# Tuning a nanobody against a RelE/ParE family toxin

The target is a RelE/ParE family toxin from a type II toxin-antitoxin system in a Chloroflexota bacterium. The sequence may represent just one domain.

Target sequence: MPEVVYYETARGHEPVAVYVERLGRSGDKRDVAAILDLIVELEDRGSALRMPDARIIDRNARIFELRPRSHRIAYAEHGGCYVLLHAWRKQSQHLDRRALATAQRRLADWRDRHGEER

The binder is a 124-residue nanobody with three binding loops, CDR1 to CDR3. Both chains are numbered sequentially, without an antibody numbering scheme.

Starting nanobody: QVQLVESVGGLVQPGDSLRLSCAASGPTLNIYSVAWFRQVPGKEREFVSHIVFEFLTHYADSVEGRFTISRDSAKRTVYLQMNTLAPEDTAAYYCAATKRLGPYLTDEEKYDSWGQGTLVTVSS

In silico complex, binder last:
């Protein structure tokens, strides 16, 4: 059963965790709960998650997004784990190209630092 | 290596209150979740409570309403306020920490760092 892990910079900062903590400090506790619940669902169900909870956003890189309430969390598989790459607030119905670019850069950085296989 | 140290427990009477603390030292960056577990000798360790960040809490049914977990990240300390103590609460209490995020981190296998434990005795 694949574990969920958090993308971390070389210095150990984890942007998705920071995003969630910031929401909780601003009083958005229902949003925090929804995000954490969907992360648990990803760990439990993996590729069985589908719309409205998850979708693919880059077919070549195999990057997906979780869709808890108004939030989005990009993730991808690496080394038998789901890596949570980037979190953002939905701005429109259309795919956020800046968010995708961030997820792509972070996935490449992660793979460079953690190898391609288990 | 993160190190966790529980406060000294104690011997109390039924109905009393006691506050435990758990101080963390070392590389505490990204320690998002802290829990309390307890163990009666001869039994398996059981979940008591956990807190994610400083605000998302969960309690075992046996302690909900009587115990309160809180966290002061600036002091790197987690607290367990135990009210209305009963003989059934007699146990060694352990704090535990993990980098995992989740609303229900009730399994001890989820936790990476553990304190040495502190004894709480509720006499009759």
């Amino acid at each position: 059963m694949p574990e969920v892990v958090y993308y971390e910079t070389a210095r150990g900062h984890e942007p998705v965790a920071v995003y969630v903590e910031r929401l909780g400090r601003s009083g958005d506790k229902r949003d925090v709960a929804a995000i954490l619940d969907l992360i648990v669902e990803l760990e439990d169900r993996g590729s069985a998650l589908r719309m409205p909870d998850a979708r693919i956003i880059d077919r070549n890189a195999r990057i997906f997004e979780l869709r808890p309430r108004s939030h989005r969390i990009a993730y991808a598989e690496h080394g038998g784990c789901y890596v949570l790459l980037h979190a953002w607030r939905k701005q429109s119905q259309h795919l956020d190209r800046r968010a995708l670019a961030t997820a792509q850069r972070r996935l490449a950085d992660w793979r460079d630092r953690h190898g391609e296989e288990r | 290596q993160v190190q966790l140290v529980e406060s000294v427990g104690g011997l109390v009477q039924p109905g009393d209150s006691l506050r435990l603390s758990c101080a963390a030292s070392g590389p505490t960056l990204n320690i998002y979740s802290v829990a309390w577990f307890r163990q009666v000798p001869g039994k398996e360790r059981e979940f008591v409570s956990h807190i994610v960040f400083e605000f998302l809490t969960h309690y075992a049914d046996s302690v909900e309403g009587r115990f309160t977990i809180s966290r002061d990240s600036a002091k790197r300390t987690v607290y367990l306020q135990m009210n209305t103590l009963a003989p059934e609460d007699t146990a060694a209490y352990y704090c535990a920490a993990t980098k995992r995020l989740g609303p229900y981190l009730t399994d001890e296998e989820k936790y990476d760092s553990w304190g040495q434990g502190t004894l709480v005795t509720v006499s009759s």

The site on the target comprises Tyr6 on a strand, a loop from Arg11 to Glu14, and helical residues between Ala17 and Leu36. However plausible they look, all structures and binding effects here are computed, not measured.

Every mutation is in the nanobody, and each mutant is built on, and compared with, the best design so far.

## p.Leu56Val

Leu56 in CDR2 only grazes target Leu36. What does the shorter valine do?

Prediction: Binding is reduced, so Leu56 stays. Val56 does pack against target Leu36, but binder Leu101 loses target Ala17, which may outweigh the gain.

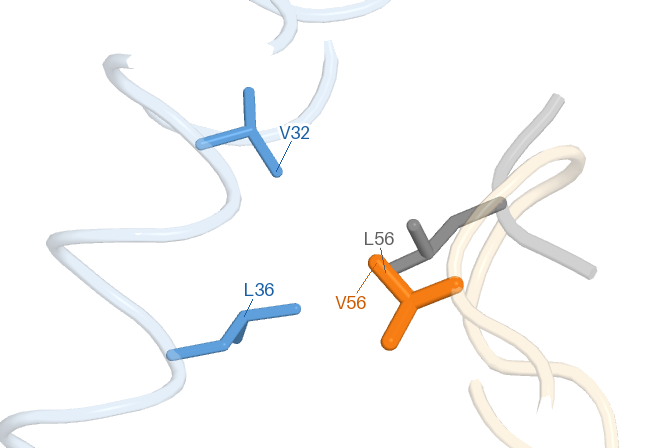
p.Leu56Val near target Val32 and Leu36, with the old side chain gray, the new one orange and target residues blue. Here and below, any dashes link polar atoms that lie close in one sampled model; the text goes by what most predictions agree on, which may be fewer bonds.

## p.Phe53Ser and p.Arg100Ile

Phe53 in CDR2 rests on target Val20 and Glu21, while Arg100 in CDR3 forms salt bridges with target Glu3 and Glu43. What follows from serine and isoleucine here?

Prediction: The mutant ranks far lower and is dropped. No reliable binding arrangement emerges. Losing the ring, the charge or both could be responsible.

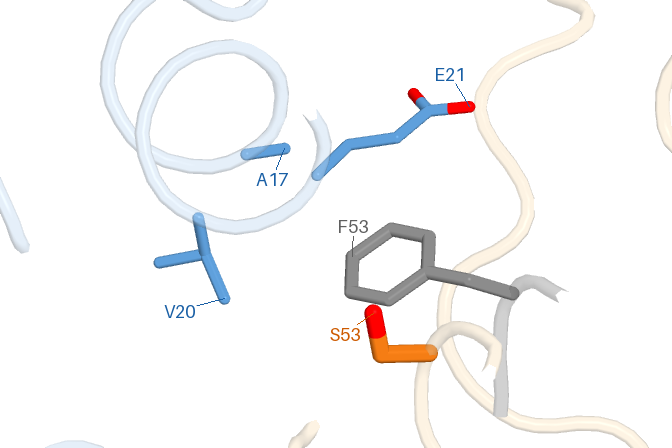
p.Phe53Ser with target Ala17, Val20 and Glu21.

## p.Pro103Leu

Pro103 in CDR3 lies against target Leu36. How does leucine compare?

Prediction: Binding is improved, and this becomes the best design so far. Leu103 keeps target Leu36 and adds Ala33. Its longer side chain probably covers more of this nonpolar helix face.

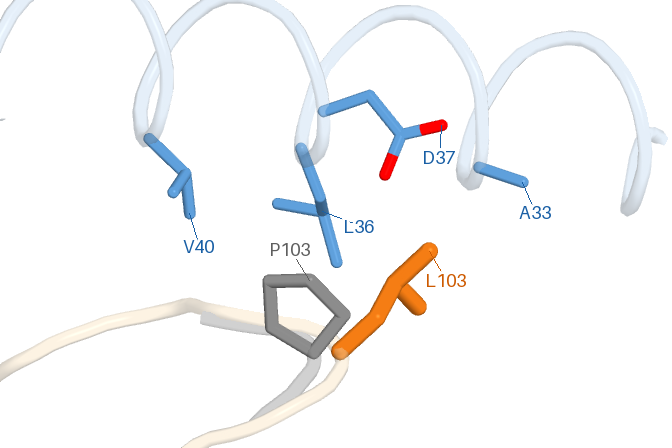
p.Pro103Leu with target Ala33, Leu36, Asp37 and Val40.

## p.Phe55Leu and p.Leu101Tyr

Phe55 in CDR2 covers target Gly24, and Leu101 in CDR3 touches target Tyr6, Ala17 and Leu36. What if the first loses a ring and the second gains one?

Prediction: This pair greatly underperforms in silico and is discarded. The complex cannot be modelled with confidence, and neither mutation can be singled out.

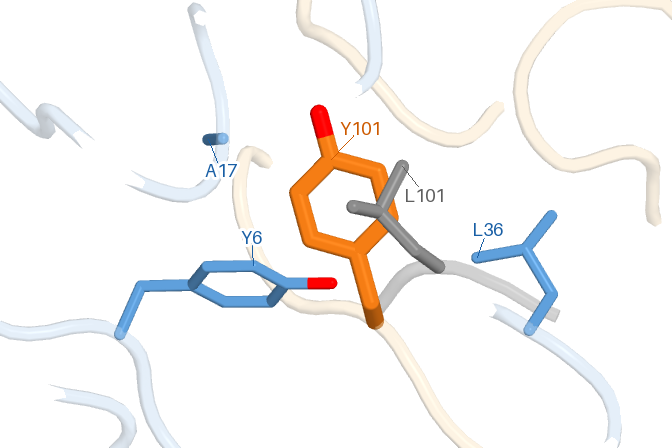
p.Leu101Tyr with target Tyr6, Ala17 and Leu36.

## p.Phe55Asp and p.Arg100Asp

Phe55 sits over target Gly24, and Arg100 pairs with target Glu3 and Glu43. What is the effect of two aspartates?

Prediction: Binding is sharply reduced, with no dependable placement of the nanobody, so neither is kept. Asp100 might repel the target's glutamates, while Asp55 offers little nonpolar surface.

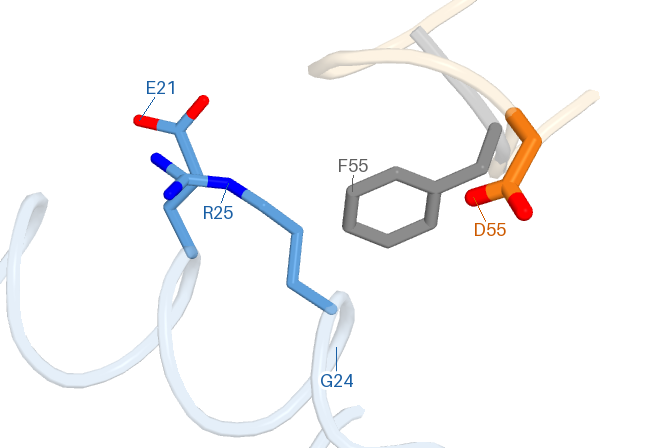
p.Phe55Asp, overlaid on the earlier design's pose, with target Glu21, Gly24 and Arg25.

## p.Tyr32Arg

Tyr32 in CDR1 hydrogen-bonds to target Glu14 and packs against Glu14 and Ala17. How does a positive charge fare here?

Prediction: The mutant is expected to be a weaker binder, and Tyr32 remains. Arg32 forms a salt bridge with target Glu14 and still touches Ala17. However, binder Asn30 loses its contacts with target Gly12 and Glu14, a cost the new ion pair apparently cannot repay.

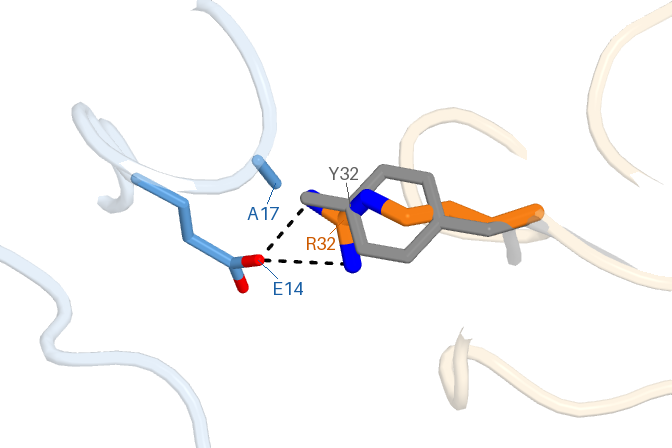
p.Tyr32Arg with target Glu14 and Ala17.

## p.Asn30His and p.Phe53Arg

Asn30 in CDR1 hydrogen-bonds to the backbone of target Gly12 and leans on Glu14. Phe53 packs against target Val20 and Glu21. What do histidine and arginine bring?

Prediction: The mutant ranks much lower and is set aside. Its position on the target is uncertain. Either mutation could disrupt a useful contact, despite the acidic target residues nearby.

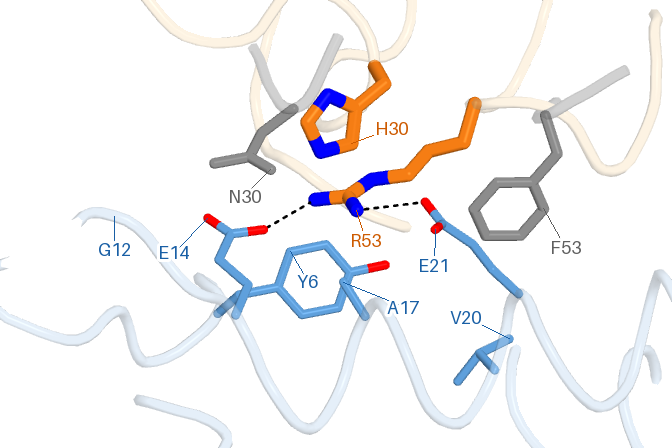
p.Asn30His and p.Phe53Arg with target Gly12, Glu14, Val20 and Glu21.

## p.Phe55Lys and p.Lys99Glu

Phe55 contacts target Gly24, whereas Lys99 in CDR3 has no lasting target partner. What happens when one gains a charge and the other reverses its own?

Prediction: Binding is greatly reduced, no trustworthy complex forms, and both are dropped. Lys55 might be repelled by target Arg25 and Lys29, but the charge reversal may also matter.

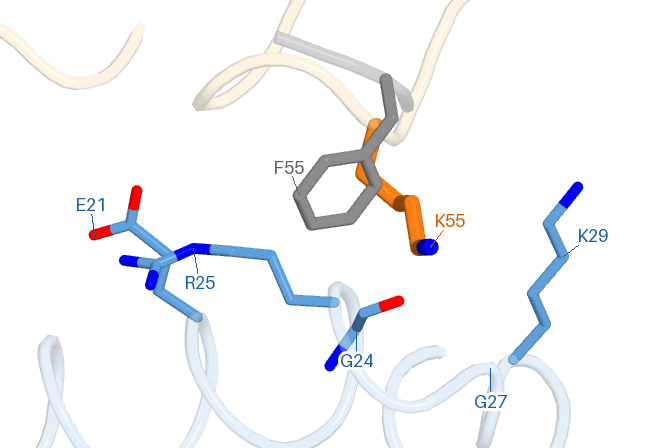
p.Phe55Lys, overlaid on the earlier design's pose, with target Glu21, Gly24, Arg25 and Lys29.

## p.Leu56Phe and p.Gly102Ser

Leu56 brushes target Val32 and Leu36, and Gly102 in CDR3 skims Leu36. How do larger residues fare at both?

Prediction: The pair outperforms in silico and is carried forward with Leu103. Phe56 packs against target Gly24, Lys29 and Val32, and binder Phe55 gains target Arg25. Ser102 makes no persistent target contact, and binder Arg100 loses both salt bridges. Broader packing is a plausible cause, although serine could help by shaping CDR3, and neither mutation is tested alone.

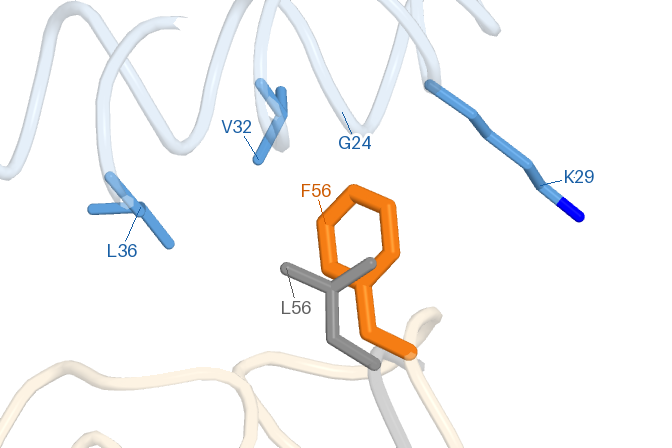
p.Leu56Phe with target Gly24, Lys29, Val32 and Leu36.

## p.Leu103Ile

Leu103 spans target Ala33 and Leu36. What does its isomer do?

Prediction: Binding is strongly reduced, so leucine stays. Ile103 keeps target Leu36 but misses Ala33, while binder Arg100 regains its salt bridge with target Glu43. Isoleucine branches closer to the backbone, so shape probably matters here as well as hydrophobicity.

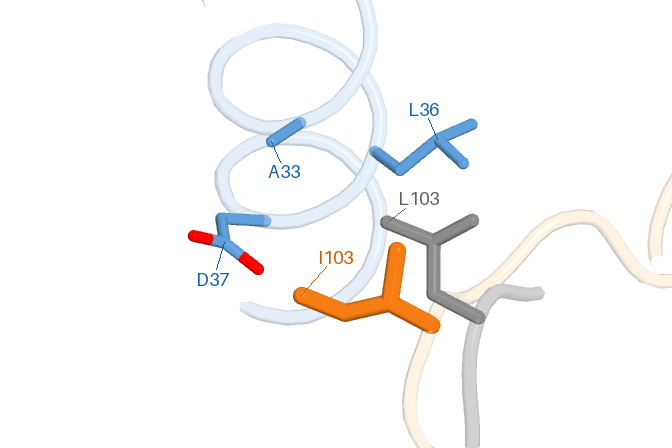
p.Leu103Ile with target Ala33, Leu36 and Asp37.

## p.Phe53His

Phe53 lies on target Val20 and Glu21. How does a smaller, polar ring behave?

Prediction: A much weaker binder is expected, and Phe53 is retained. His53 keeps both partners and adds packing and a hydrogen bond with target Tyr6, but the nanobody shifts. Despite other new contacts, binder Leu29 and Asn30 lose target Gly12, and binder Phe55 loses target Arg25. The nonpolar ring may help seat the surrounding interface.

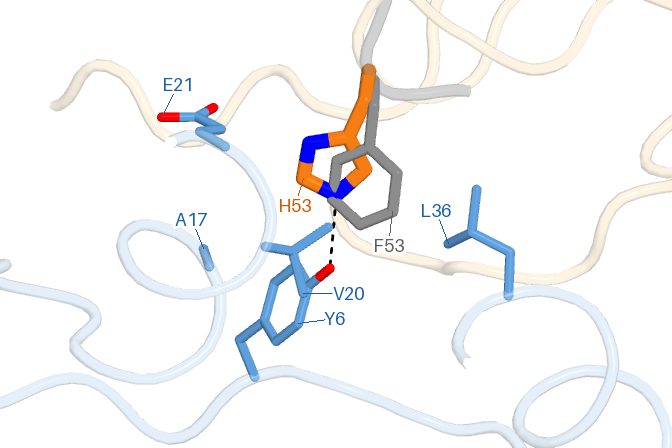
p.Phe53His, with the old binder overlaid on the new pose, near target Tyr6, Val20 and Glu21.

## p.Tyr32Arg

Tyr32 now hydrogen-bonds to target Glu14 and packs against Ala17. What does arginine do in this updated background?

Prediction: The mutant ranks far lower and is not kept. Arg32 again pairs with target Glu14 and touches Ala17, but binder Asn30 stops packing on Glu14 and binder Phe56 loses target Gly24. In both backgrounds, arginine seems to unsettle other contacts.

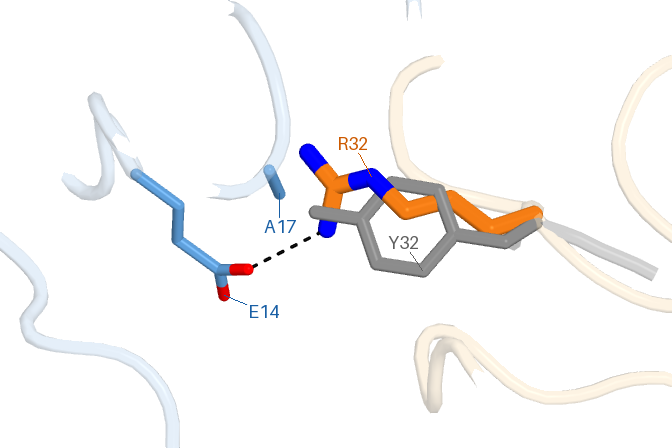
p.Tyr32Arg with target Glu14 and Ala17.

## p.Asn30Arg

Asn30 bonds to the backbone of target Gly12 and rests against Glu14. What changes with a long, basic side chain?

Prediction: Binding is reduced, and Asn30 stays. Arg30 finds no stable partner, and binder Leu29 loses target Gly12. Binder Lys99 gains salt bridges with target Glu8 and Glu14, as does binder Arg100 with target Glu3. These apparently cannot replace a close fit to the target's loop.

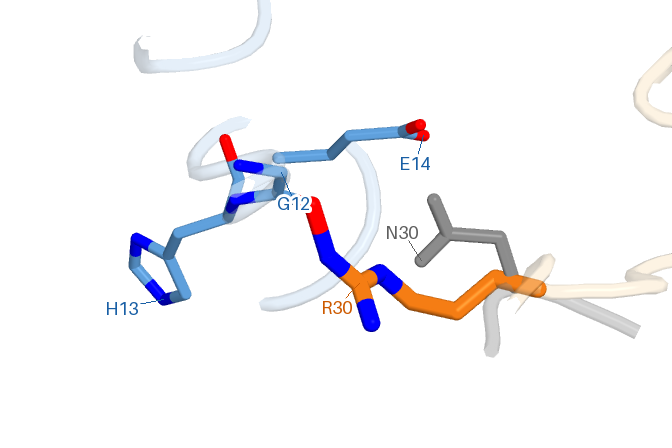
p.Asn30Arg with target Gly12, His13 and Glu14.

## p.Leu101Tyr and p.Leu103Trp

Leu101 touches target Tyr6, Ala17 and Leu36, while Leu103 touches Ala33 and Leu36. How do two aromatic residues compare?

Prediction: The mutant underperforms badly in silico, so both leucines remain. Tyr101 trades target Leu36 for Ile39, Trp103 loses target Ala33, and binder Phe56 loses target Gly24. Either ring may be too bulky, and polar contacts gained elsewhere do not compensate.

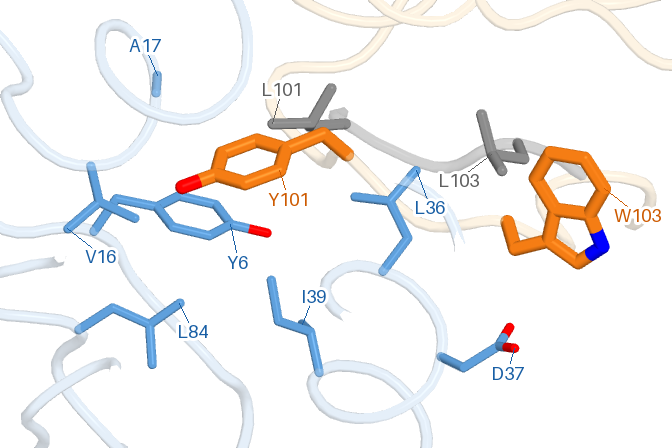
p.Leu101Tyr and p.Leu103Trp with target Tyr6, Ala17, Leu36 and Ile39.

## p.Leu103Phe

Leu103 packs against target Ala33 and Leu36. What does phenylalanine alone do?

Prediction: This mutation is expected to diminish binding greatly and is dropped. Phe103 keeps both partners, and binder Asn30 and Arg100 even gain polar contacts. The contacts do not explain this result.

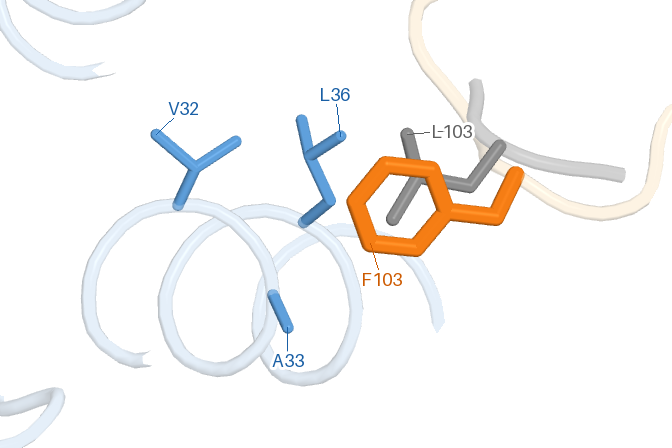
p.Leu103Phe with target Val32, Ala33 and Leu36.

## p.Phe55His and p.Leu101Lys

Phe55 covers target Gly24 and Arg25, and Leu101 meets target Tyr6, Ala17 and Leu36. What comes of making both more polar?

Prediction: The pair ranks far lower and is discarded. His55 only grazes target Gly24. Lys101 gains a backbone hydrogen bond with target Tyr6 and a salt bridge with Glu14, but loses Leu36. The nanobody moves, and binder Tyr32 loses target Glu14 and Ala17. Together, the mutations seem to trade away a better fit.

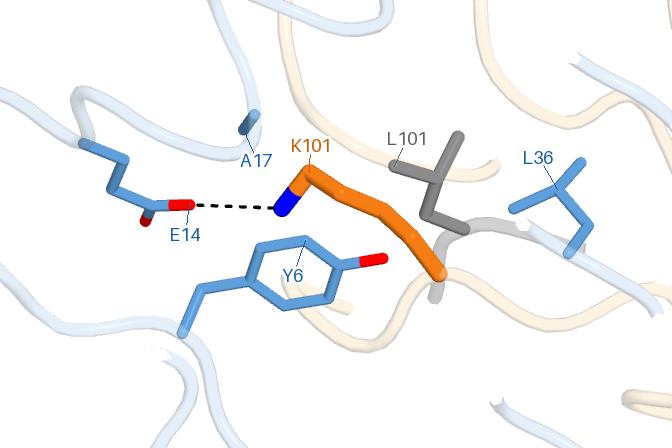
p.Leu101Lys with target Tyr6, Glu14, Ala17 and Leu36.

## p.Phe53Trp and p.Phe56Tyr

Phe53 contacts target Val20 and Glu21, and Phe56 contacts target Gly24, Lys29 and Val32. What is the effect of larger aromatics?

Prediction: Binding is reduced, and both phenylalanines stay. The new rings keep all these partners, while Trp53 and binder Leu103 also reach target Val32. The contacts leave the decline unexplained.

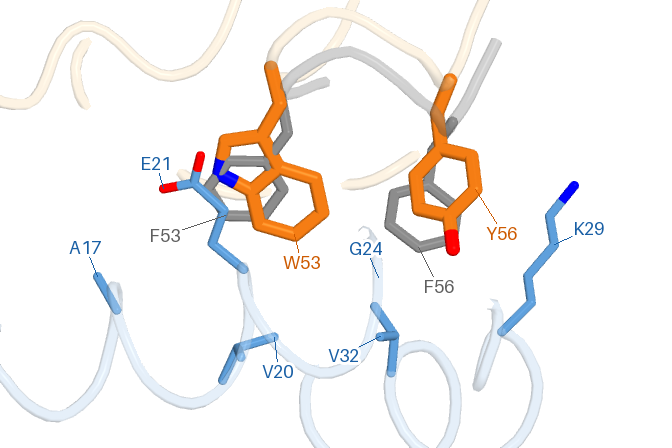
p.Phe53Trp and p.Phe56Tyr with target Val20, Glu21, Gly24, Lys29 and Val32.

## p.Asn30Tyr and p.Leu103Asn

Asn30 engages target Gly12 and Glu14, while Leu103 engages target Ala33 and Leu36. How do tyrosine and asparagine perform?

Prediction: The mutant is expected to be a far weaker binder and is not adopted. Tyr30 hardly reaches the target's loop. Asn103 keeps target Leu36 and hydrogen-bonds to Asp37, but loses Ala33. Binder Leu29 and Phe56 lose target Gly12 and Gly24, respectively. Both mutations may contribute.

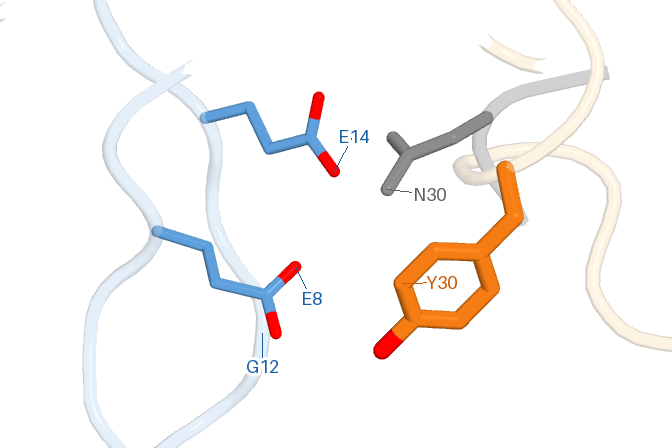
p.Asn30Tyr with target Glu8, Gly12 and Glu14.

## The resulting design

The best design overall carries p.Leu56Phe, p.Gly102Ser and p.Pro103Leu. It ranks far higher than the starting nanobody in predicted binding, and its modelled interface is moderately confident.

Final nanobody: QVQLVESVGGLVQPGDSLRLSCAASGPTLNIYSVAWFRQVPGKEREFVSHIVFEFFTHYADSVEGRFTISRDSAKRTVYLQMNTLAPEDTAAYYCAATKRLSLYLTDEEKYDSWGQGTLVTVSS

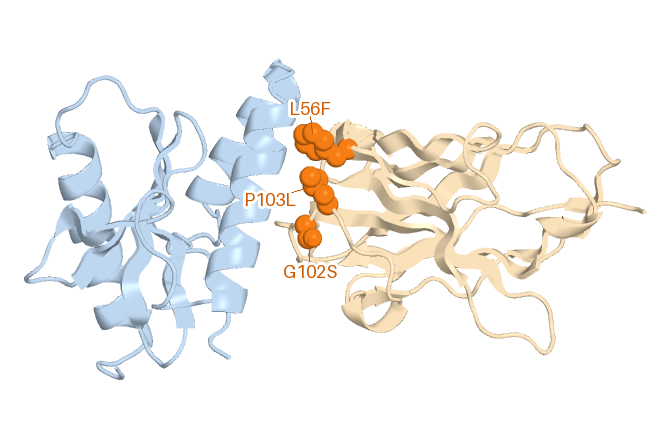
The final complex, with the target pale blue, the binder pale orange and side chains that differ from the start as orange spheres.

## What this target wants from a binder

In CDR1, the predictions favor compact, polar Asn30 at the backbone of target Gly12 and Tyr32 hydrogen-bonding to target Glu14. Binder Leu29 adds packing against Gly12.

In CDR2, they favor three phenylalanines: Phe53 on target Val20 and Glu21, Phe55 on Gly24 and Arg25, and Phe56 on Gly24, Lys29 and Val32. Glycine has no side chain, which probably lets flat rings approach the helix closely. Binder Glu54, never varied, forms a salt bridge with target Arg25.

In CDR3, they favor Leu101 against target Tyr6, Ala17 and Leu36, and Leu103 against Ala33 and Leu36. The evidence for Phe55, Phe56 and Leu101 is less direct, since it rests largely or wholly on paired mutations.

The predictions argue against arginine at binder positions 30 and 32, histidine at 53, valine at 56, and isoleucine or phenylalanine at 103. Overall, they favor well-fitted nonpolar side chains and the existing CDR1 hydrogen bonds over extra bulk or added salt bridges.